Q: The target is a bacterial protein containing a BetI-type transcriptional repressor C-terminal domain, and the binder is an 83-residue minibinder.

Target sequence: MHRARKRIEGLDRGLPDLEYAQAVAEEVLPLDAERRIEMEVWLALSVGSLNDRELQNMCATSDQALQRLCVRLVERLHYGAVGGGKEASAELEARRLHALLDGLALQLIRQTAESPATWACEVVRAHLRGLLTN

Starting binder: SHRRFFQIIHNIIEKSRESQPPGAYREAMRLVNLAIETNSLDLEIEYTRELIRTLKEGFKRSDEVDIIIDSLEDFLAFLESRQ

The predicted pose of the binder on its target:
């Protein structure tokens, strides 16, 4: 998570909301050799945590960081404008985005490193566009 | 031991065979295999420390090597917290 966080901090925050949110999401997907290695290591730890409570606690910190990132993205996009009494709705959408990113990562890791990954970027964009337009 | 984590590290290091000095490569592979096999937390910690040192001192640096080193350092901190 540290390396992805630093890459996200380097993004142009002046980008339009959809472009920024997509760029952030793409930093945590295994879309190049560096990010594939990061994801492979993360998945190995996550599987190991099923049988190790202390490792589970370590993995929970990274998982919560990704959840908070998803909350910030949803809030930045138009859908989060239903806040106030709708914070439960914003958290539900953040959990949905988080689950989508995890599922995309698993599918990407299953294919070879030479396989096109643009389909996953298109799935992310379609989902984020839906959040932006209500 | 944390065999699945070290197996992933092993596989990543193995892919670098042709791009790394043979002596450093051989030592890194020896150490990761020892970490896979041990049941001792103290030995797991020692092998992880030695593996980090071998990568830092013996490998040609690249983004892949830096990721491995960073991952091992994070994992070492986790292991040390369990002593």
């Amino acid at each position: 998570m540290h390396r992805a966080r630093k890459r996200i901090e380097g993004l142009d925050r002046g980008l339009p909301d959809l472009e920024y949110a997509q760029a952030v999401a793409e930093e945590v997907l295994p879309l190049d050799a560096e990010r594939r290695i990061e994801m492979e290591v993360w998945l190995a730890l996550s599987v190991g945590s099923l049988n190790d409570r202390e490792l589970q606690n370590m993995c929970a910190t990274s998982d919560q960081a990704l959840q908070r990132l998803c909350v910030r993205l949803v809030e930045r996009l138009h859908y989060g404008a239903v806040g106030g009494g709708k914070e439960a709705s914003a958290e539900l959408e953040a959990r949905r985005l988080h689950a989508l990113l995890d599922g995309l990562a698993l599918q990407l890791i299953r294919q070879t490193a030479e396989s096109p990954a643009t389909w996953a970027c298109e799935v992310v964009r379609a989902h984020l566009r839906g959040l932006l337009t209500n | 031991s944390h065999r699945r984590f070290f197996q992933i590290i092993h596989n990543i290091i193995e892919k670098s065979r042709e791009s790394q000095p043979p002596g450093a490569y051989r030592e890194a592979m020896r150490l990761v295999n020892l970490a896979i096999e041990t049941n001792s937390l103290d030995l797991e910690i020692e092998y992880t420390r030695e593996l980090i040192r071998t990568l830092k001192e013996g490998f040609k640096r690249s983004d892949e090597v830096d990721i491995i080193i960073d991952s091992l350092e994070d994992f070492l901190a986790f292991l040390e917290s369990r002593q």

Where do they meet?

A: At a mostly helical site. Target I37, V41, A44, L45, V47, L55 and M58 offer nonpolar surface, accompanied by charged R3, E34, E38, E40, D52 and E54. The binder engages it mainly through helices 1 and 4. All the complexes are models, and every binding outcome is predicted from them rather than measured.

Q: Take the start as the working design, replaced whenever a variant beats it. How does I9V stack up?

A: Roughly level in predicted binding. Neither isoleucine nor the shorter valine makes lasting contact with the target from this helix 1 position.

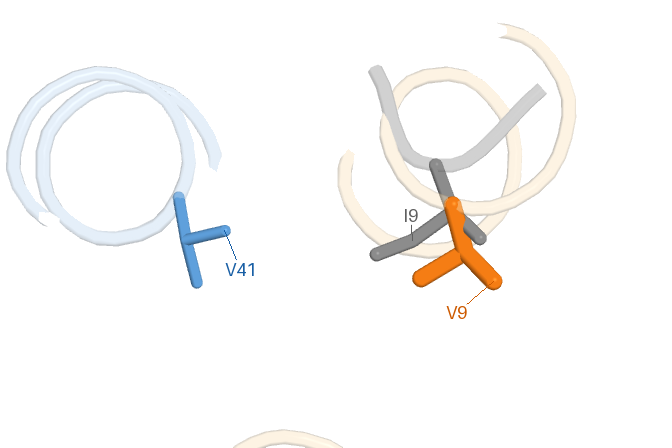
The I9V swap with target V41, showing the old side chain in gray, the new one in orange and the target residue in blue. Each close-up shows one of several predicted models, with close polar atoms joined by dashes; a bond that most other predictions lack is treated as absent in the text.

Q: What does D70E do to the interaction?

A: Nothing notable; the modelled interaction holds. Binder D70, in helix 4, forms a salt bridge with target R3. Glutamate keeps the bridge and also lies against the arginine, so either acid seems to serve.

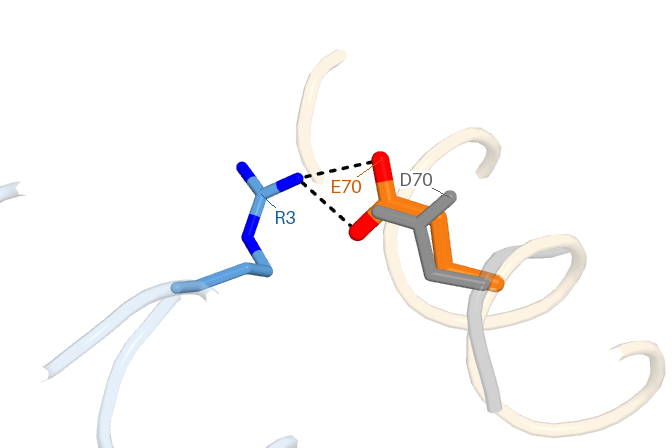
The D70E swap with target R3.

Q: Is D63N bad news for binding?

A: No, the prediction is neutral. Binder D63, in helix 4, sits near target E34, another negative charge. Asparagine removes that pairing, rests against E34 and hydrogen bonds to it. The chemistry looks friendlier, yet brings no clear gain.

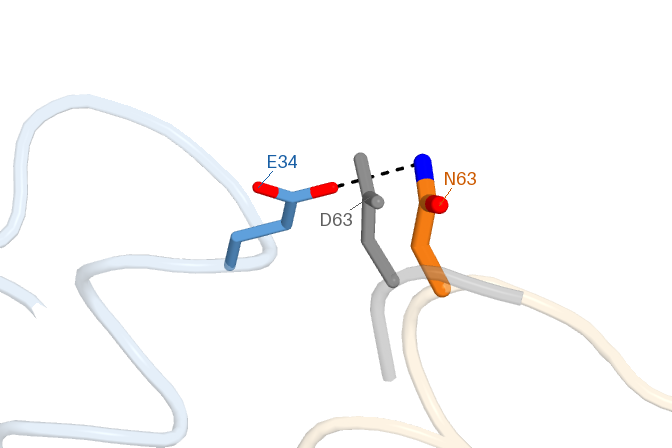
The D63N swap with target E34.

Q: Suppose F5I is introduced. What happens?

A: Binding is expected to weaken. Binder F5, in helix 1, lies against target V41 and L45. With isoleucine, the complex has no reliable placement, so the new contacts are unknown. A smaller, branched side chain may cover this nonpolar patch less well than the ring.

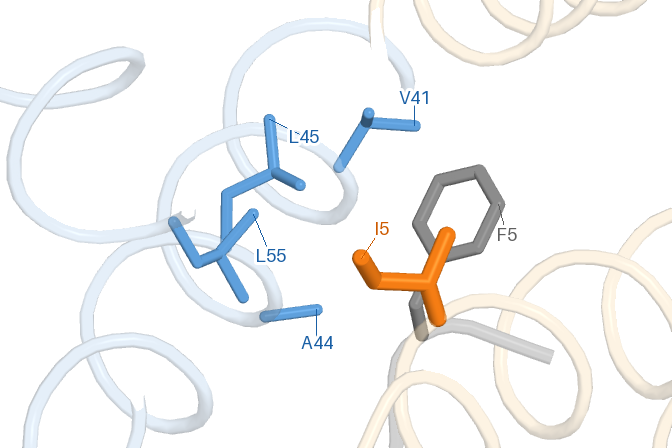
The F5I swap with target V41, A44, L45 and L55.

Q: Does D66Y strengthen binding?

A: No, predicted binding gets weaker. Binder D66, in helix 4, only grazes target R3, and the tyrosine variant's docking is uncertain. A bulky ring may be awkward here, but so slight a contact explains little.

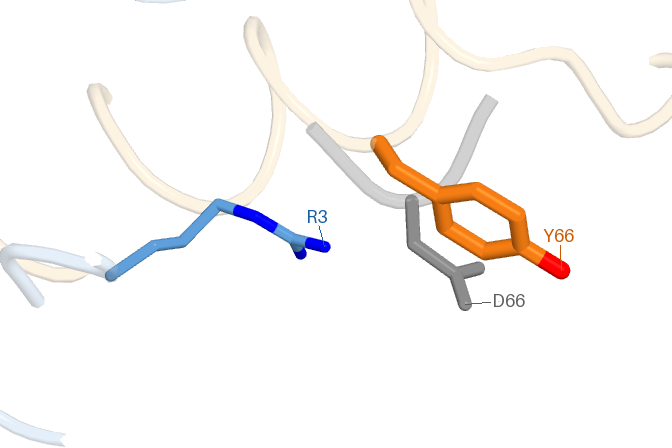
The D66Y swap with target R3.

Q: Is D74I an upgrade?

A: No, a predicted downgrade. Binder D74, in helix 4, just brushes target H2, and isoleucine leaves the binder's position unresolved. This spot may prefer an acid to a nonpolar side chain.

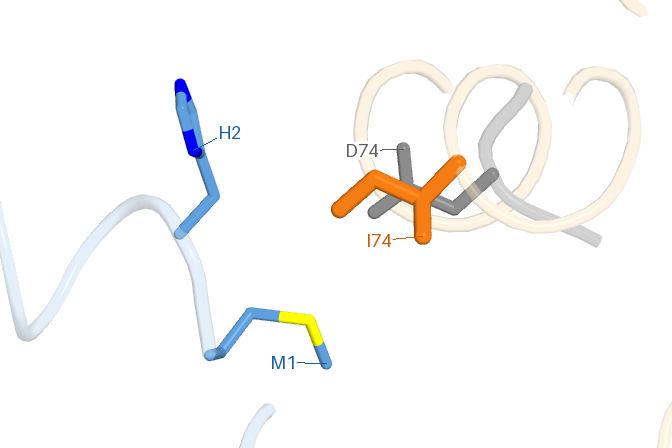
The D74I swap with target M1 and H2.

Q: How does D66S compare with the working design?

A: About level in computed binding. Serine skims target R3 just as aspartate does, so the charge seems dispensable in this sequence.

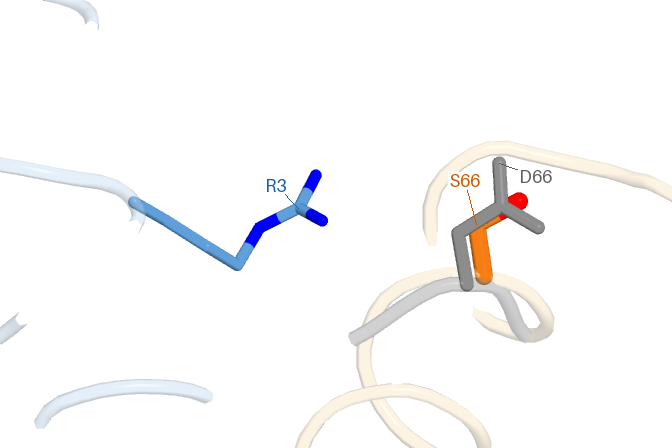
The D66S swap with target R3.

Q: What does E64P do to the interaction?

A: It is predicted to hold. Binder E64 leans on target I37, and proline does too. Proline often disrupts helices, but this part of helix 4 appears to tolerate it, and the contact apparently needs no charge.

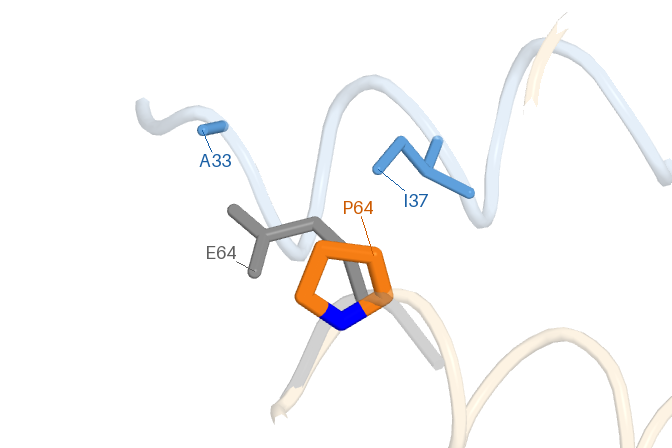
The E64P swap with target A33 and I37.

Q: Does D66E spell trouble?

A: No, it is neutral for modelled binding. Glutamate keeps the charge and adds reach, yet still hardly meets target R3. The start remains the working design.

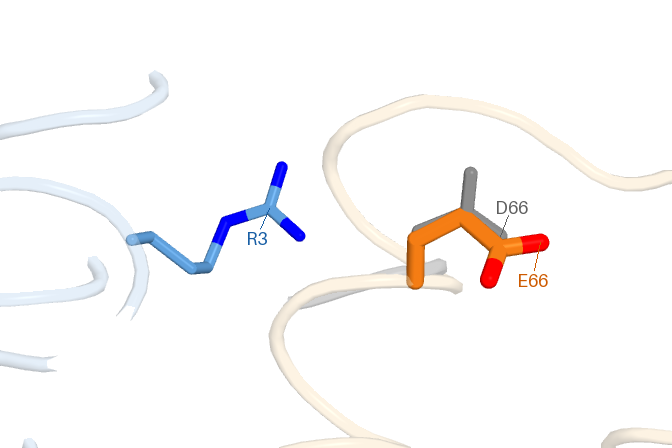
The D66E swap with target R3.

Q: Suppose the binder carries I67A. What happens to binding?

A: It is expected to improve. Binder I67, in helix 4, contacts target R3, E34, I37 and E38, while alanine keeps only I37. Its neighbours, however, gain contacts: binder D63 with target E34, binder E64 with target A33, and binder I68 with target I37. Removing bulk plausibly lets the helix settle closer. I67A joins the working design.

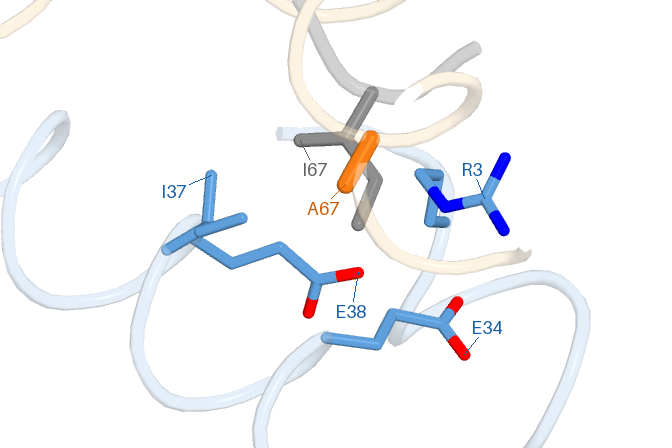
The I67A swap with target R3, E34, I37 and E38.

Q: Does F75V strengthen binding?

A: No, computed binding weakens. Binder F75, in helix 4, rests on target L45, and the valine variant yields no trustworthy arrangement. Valine may be too short to reach that leucine.

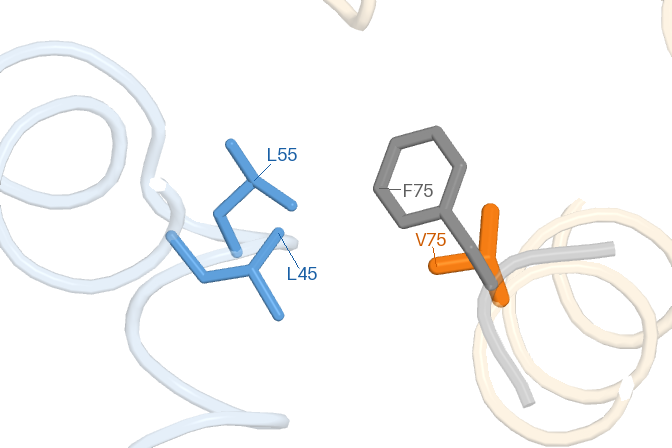
The F75V swap with target L45 and L55.

Q: With I67A in place, is D66S an upgrade?

A: No, a predicted downgrade. Both aspartate and serine only graze target R3, so the contacts don't explain the loss. A swap that is neutral in one sequence can be costly in a close relative.

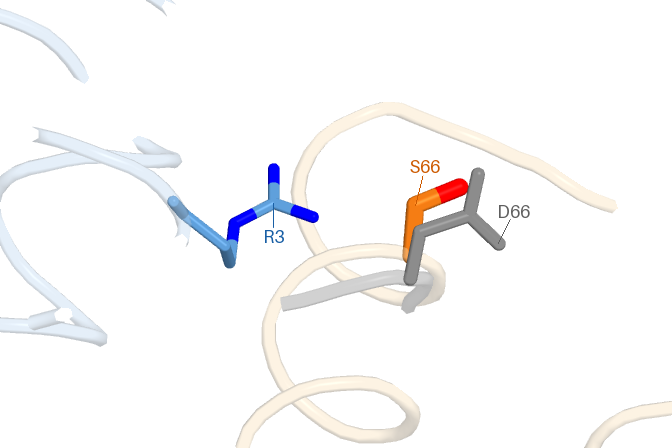
The D66S swap with target R3.

Q: How does D74S stack up against the working design?

A: Behind it in predicted binding. Binder D74 now nestles against target M1 and hydrogen bonds to target H2. Serine retains only a faint touch on that histidine, and binder F5 loses its contact with target V41. Polarity alone seems insufficient; aspartate's reach or charge probably matters.

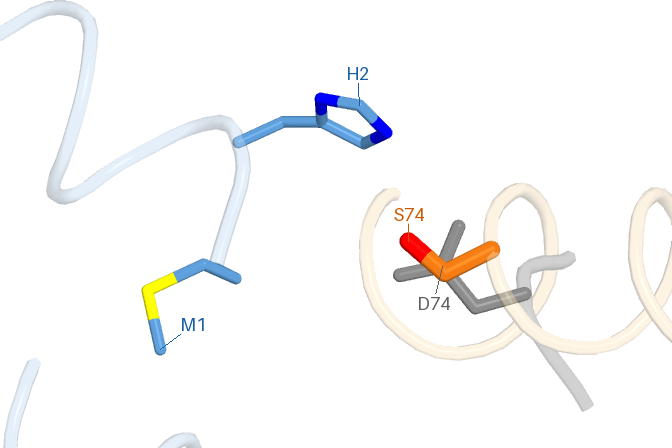
The D74S swap with target M1 and H2.

Q: What does A67M do to the interaction?

A: It greatly loosens the modelled interaction. Binder A67 fits against target I37, whereas methionine leaves no dependable picture of the complex. Since alanine also beats isoleucine, room here appears limited.

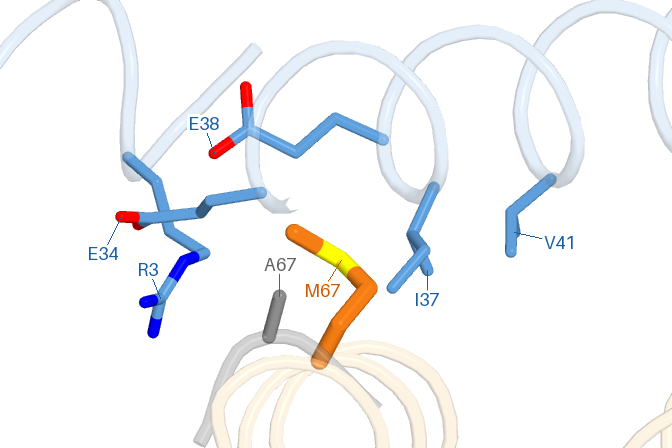
The A67M swap with target R3, E34, I37, E38 and V41.

Q: Is F78H bad news?

A: Yes, predicted binding suffers. Binder F78, in helix 4, spans target E54, L55 and M58, while histidine keeps only M58. A smaller, more polar ring seems a poorer match for this largely nonpolar patch.

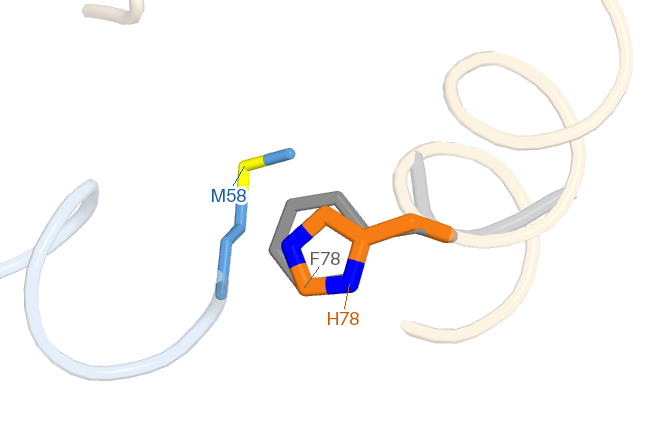
The F78H swap with target M58, the old binder laid onto the new pose.

Q: Suppose I8V goes in. What happens?

A: Binding is expected to improve greatly. Binder I8, in helix 1, meets target E40, V41 and A44. Valine keeps those partners with one carbon fewer, and binder A67 gains contact with target R3. The binder may seat more comfortably, though the contacts hardly account for so large a gain. The working design now carries I8V and I67A.

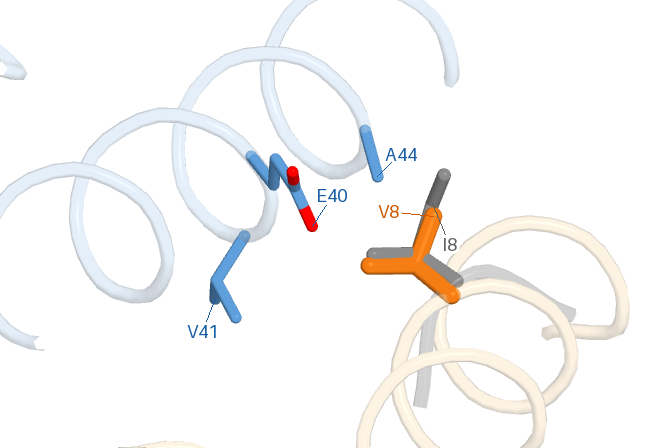
The I8V swap with target E40, V41 and A44.

Q: Does F78L strengthen binding?

A: No, predicted binding gets far weaker. Leucine reaches target E54, L55 and M58 just as phenylalanine does, so lost partners aren't the explanation. The broad, flat face of the ring may be what counts.

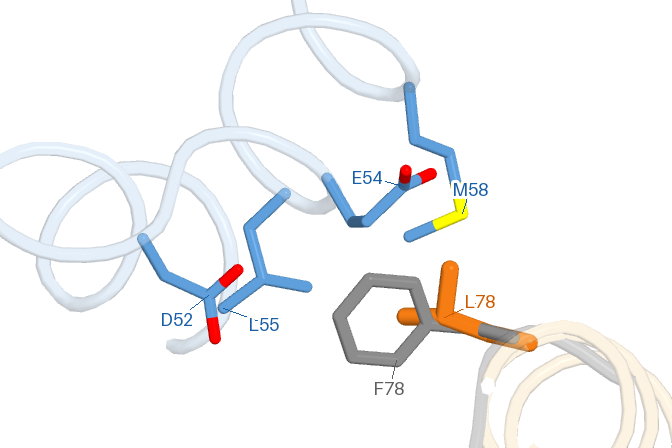
The F78L swap with target D52, E54, L55 and M58.

Q: Is F78M an upgrade?

A: No, a large computed downgrade. Methionine keeps target E54 and M58 but loses L55. Binder H2 gains a hydrogen bond to target D52 and a contact with target L55, without making up the difference. A flexible nonpolar chain seems no substitute for the ring.

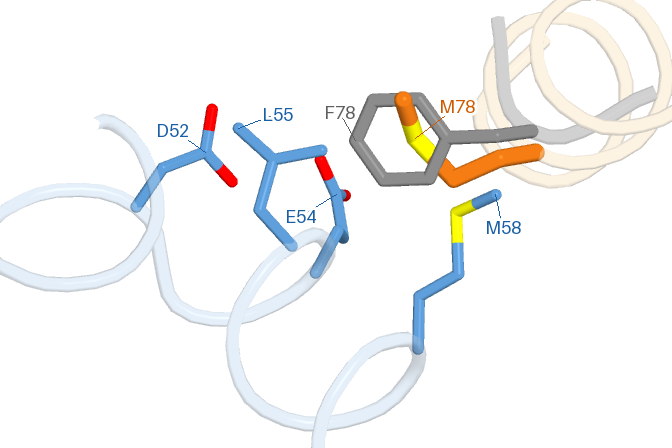
The F78M swap with target D52, E54, L55 and M58.

Q: How does I12N compare with the working design?

A: Ahead of it in predicted binding. Binder I12, in helix 1, lies against target I37. Asparagine keeps that contact and adds a hydrogen bond to target E40, whose carboxylate suits an amide donor. Elsewhere, binder V8 loses target A44, binder A67 loses target R3, and binder R82 loses its salt bridge with target D52. The new bond may outweigh those losses. I12N is carried forward.

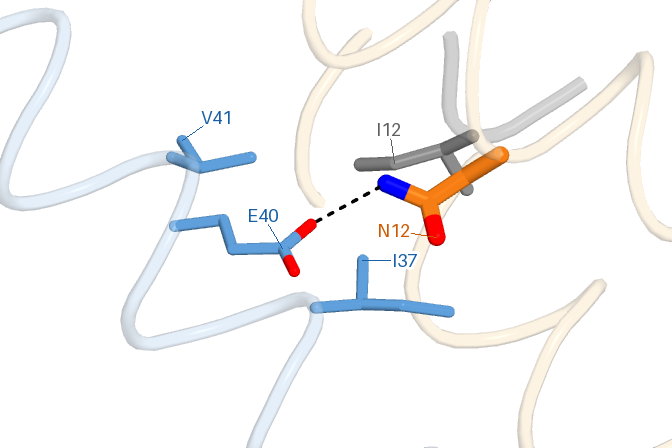
The I12N swap with target I37, E40 and V41.

Q: Which design is best overall?

A: The one carrying I8V, I12N and I67A. Its predicted binding is far better than the start's, and its interface is modelled with confidence.

Final binder: SHRRFFQVIHNNIEKSRESQPPGAYREAMRLVNLAIETNSLDLEIEYTRELIRTLKEGFKRSDEVDAIIDSLEDFLAFLESRQ

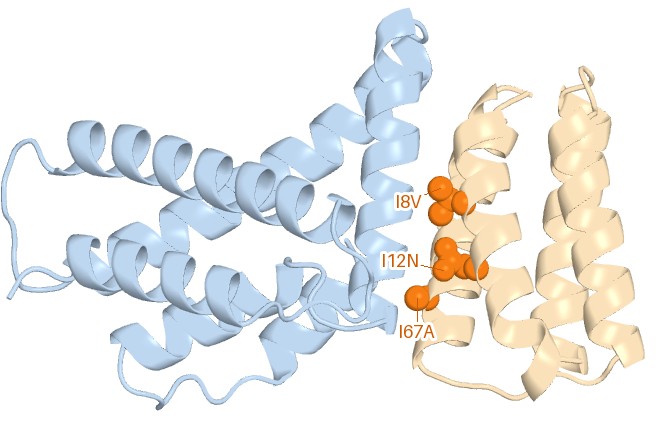
The whole final complex, with the target pale blue, the binder pale orange and the side chains that differ from the start as orange spheres.

Q: What does this target want from a binder?

A: The predictions favor phenylalanines on its nonpolar patches: binder F5 on target V41 and L45, binder F75 on target L45, and especially binder F78 on target E54, L55 and M58. They favor smaller side chains elsewhere, with alanine at binder position 67 against target I37 and valine at binder position 8 against target E40 and V41.

Among the binder's polar residues, they favor asparagine at 12 to hydrogen bond with target E40, and aspartate at 74 beside target M1 and H2. Either acid at binder position 70 pairs with target R3. Binder R82 also bridges to target E54, though no variant tests its worth, and binder positions 9, 63 and 64 tolerate the swaps tried.

The predictions argue against replacing those phenylalanines, putting bulk at binder position 67, or trading binder D74 for isoleucine or serine. At binder position 66 an acid looks safest, since tyrosine fares worse and serine does too once A67 is present.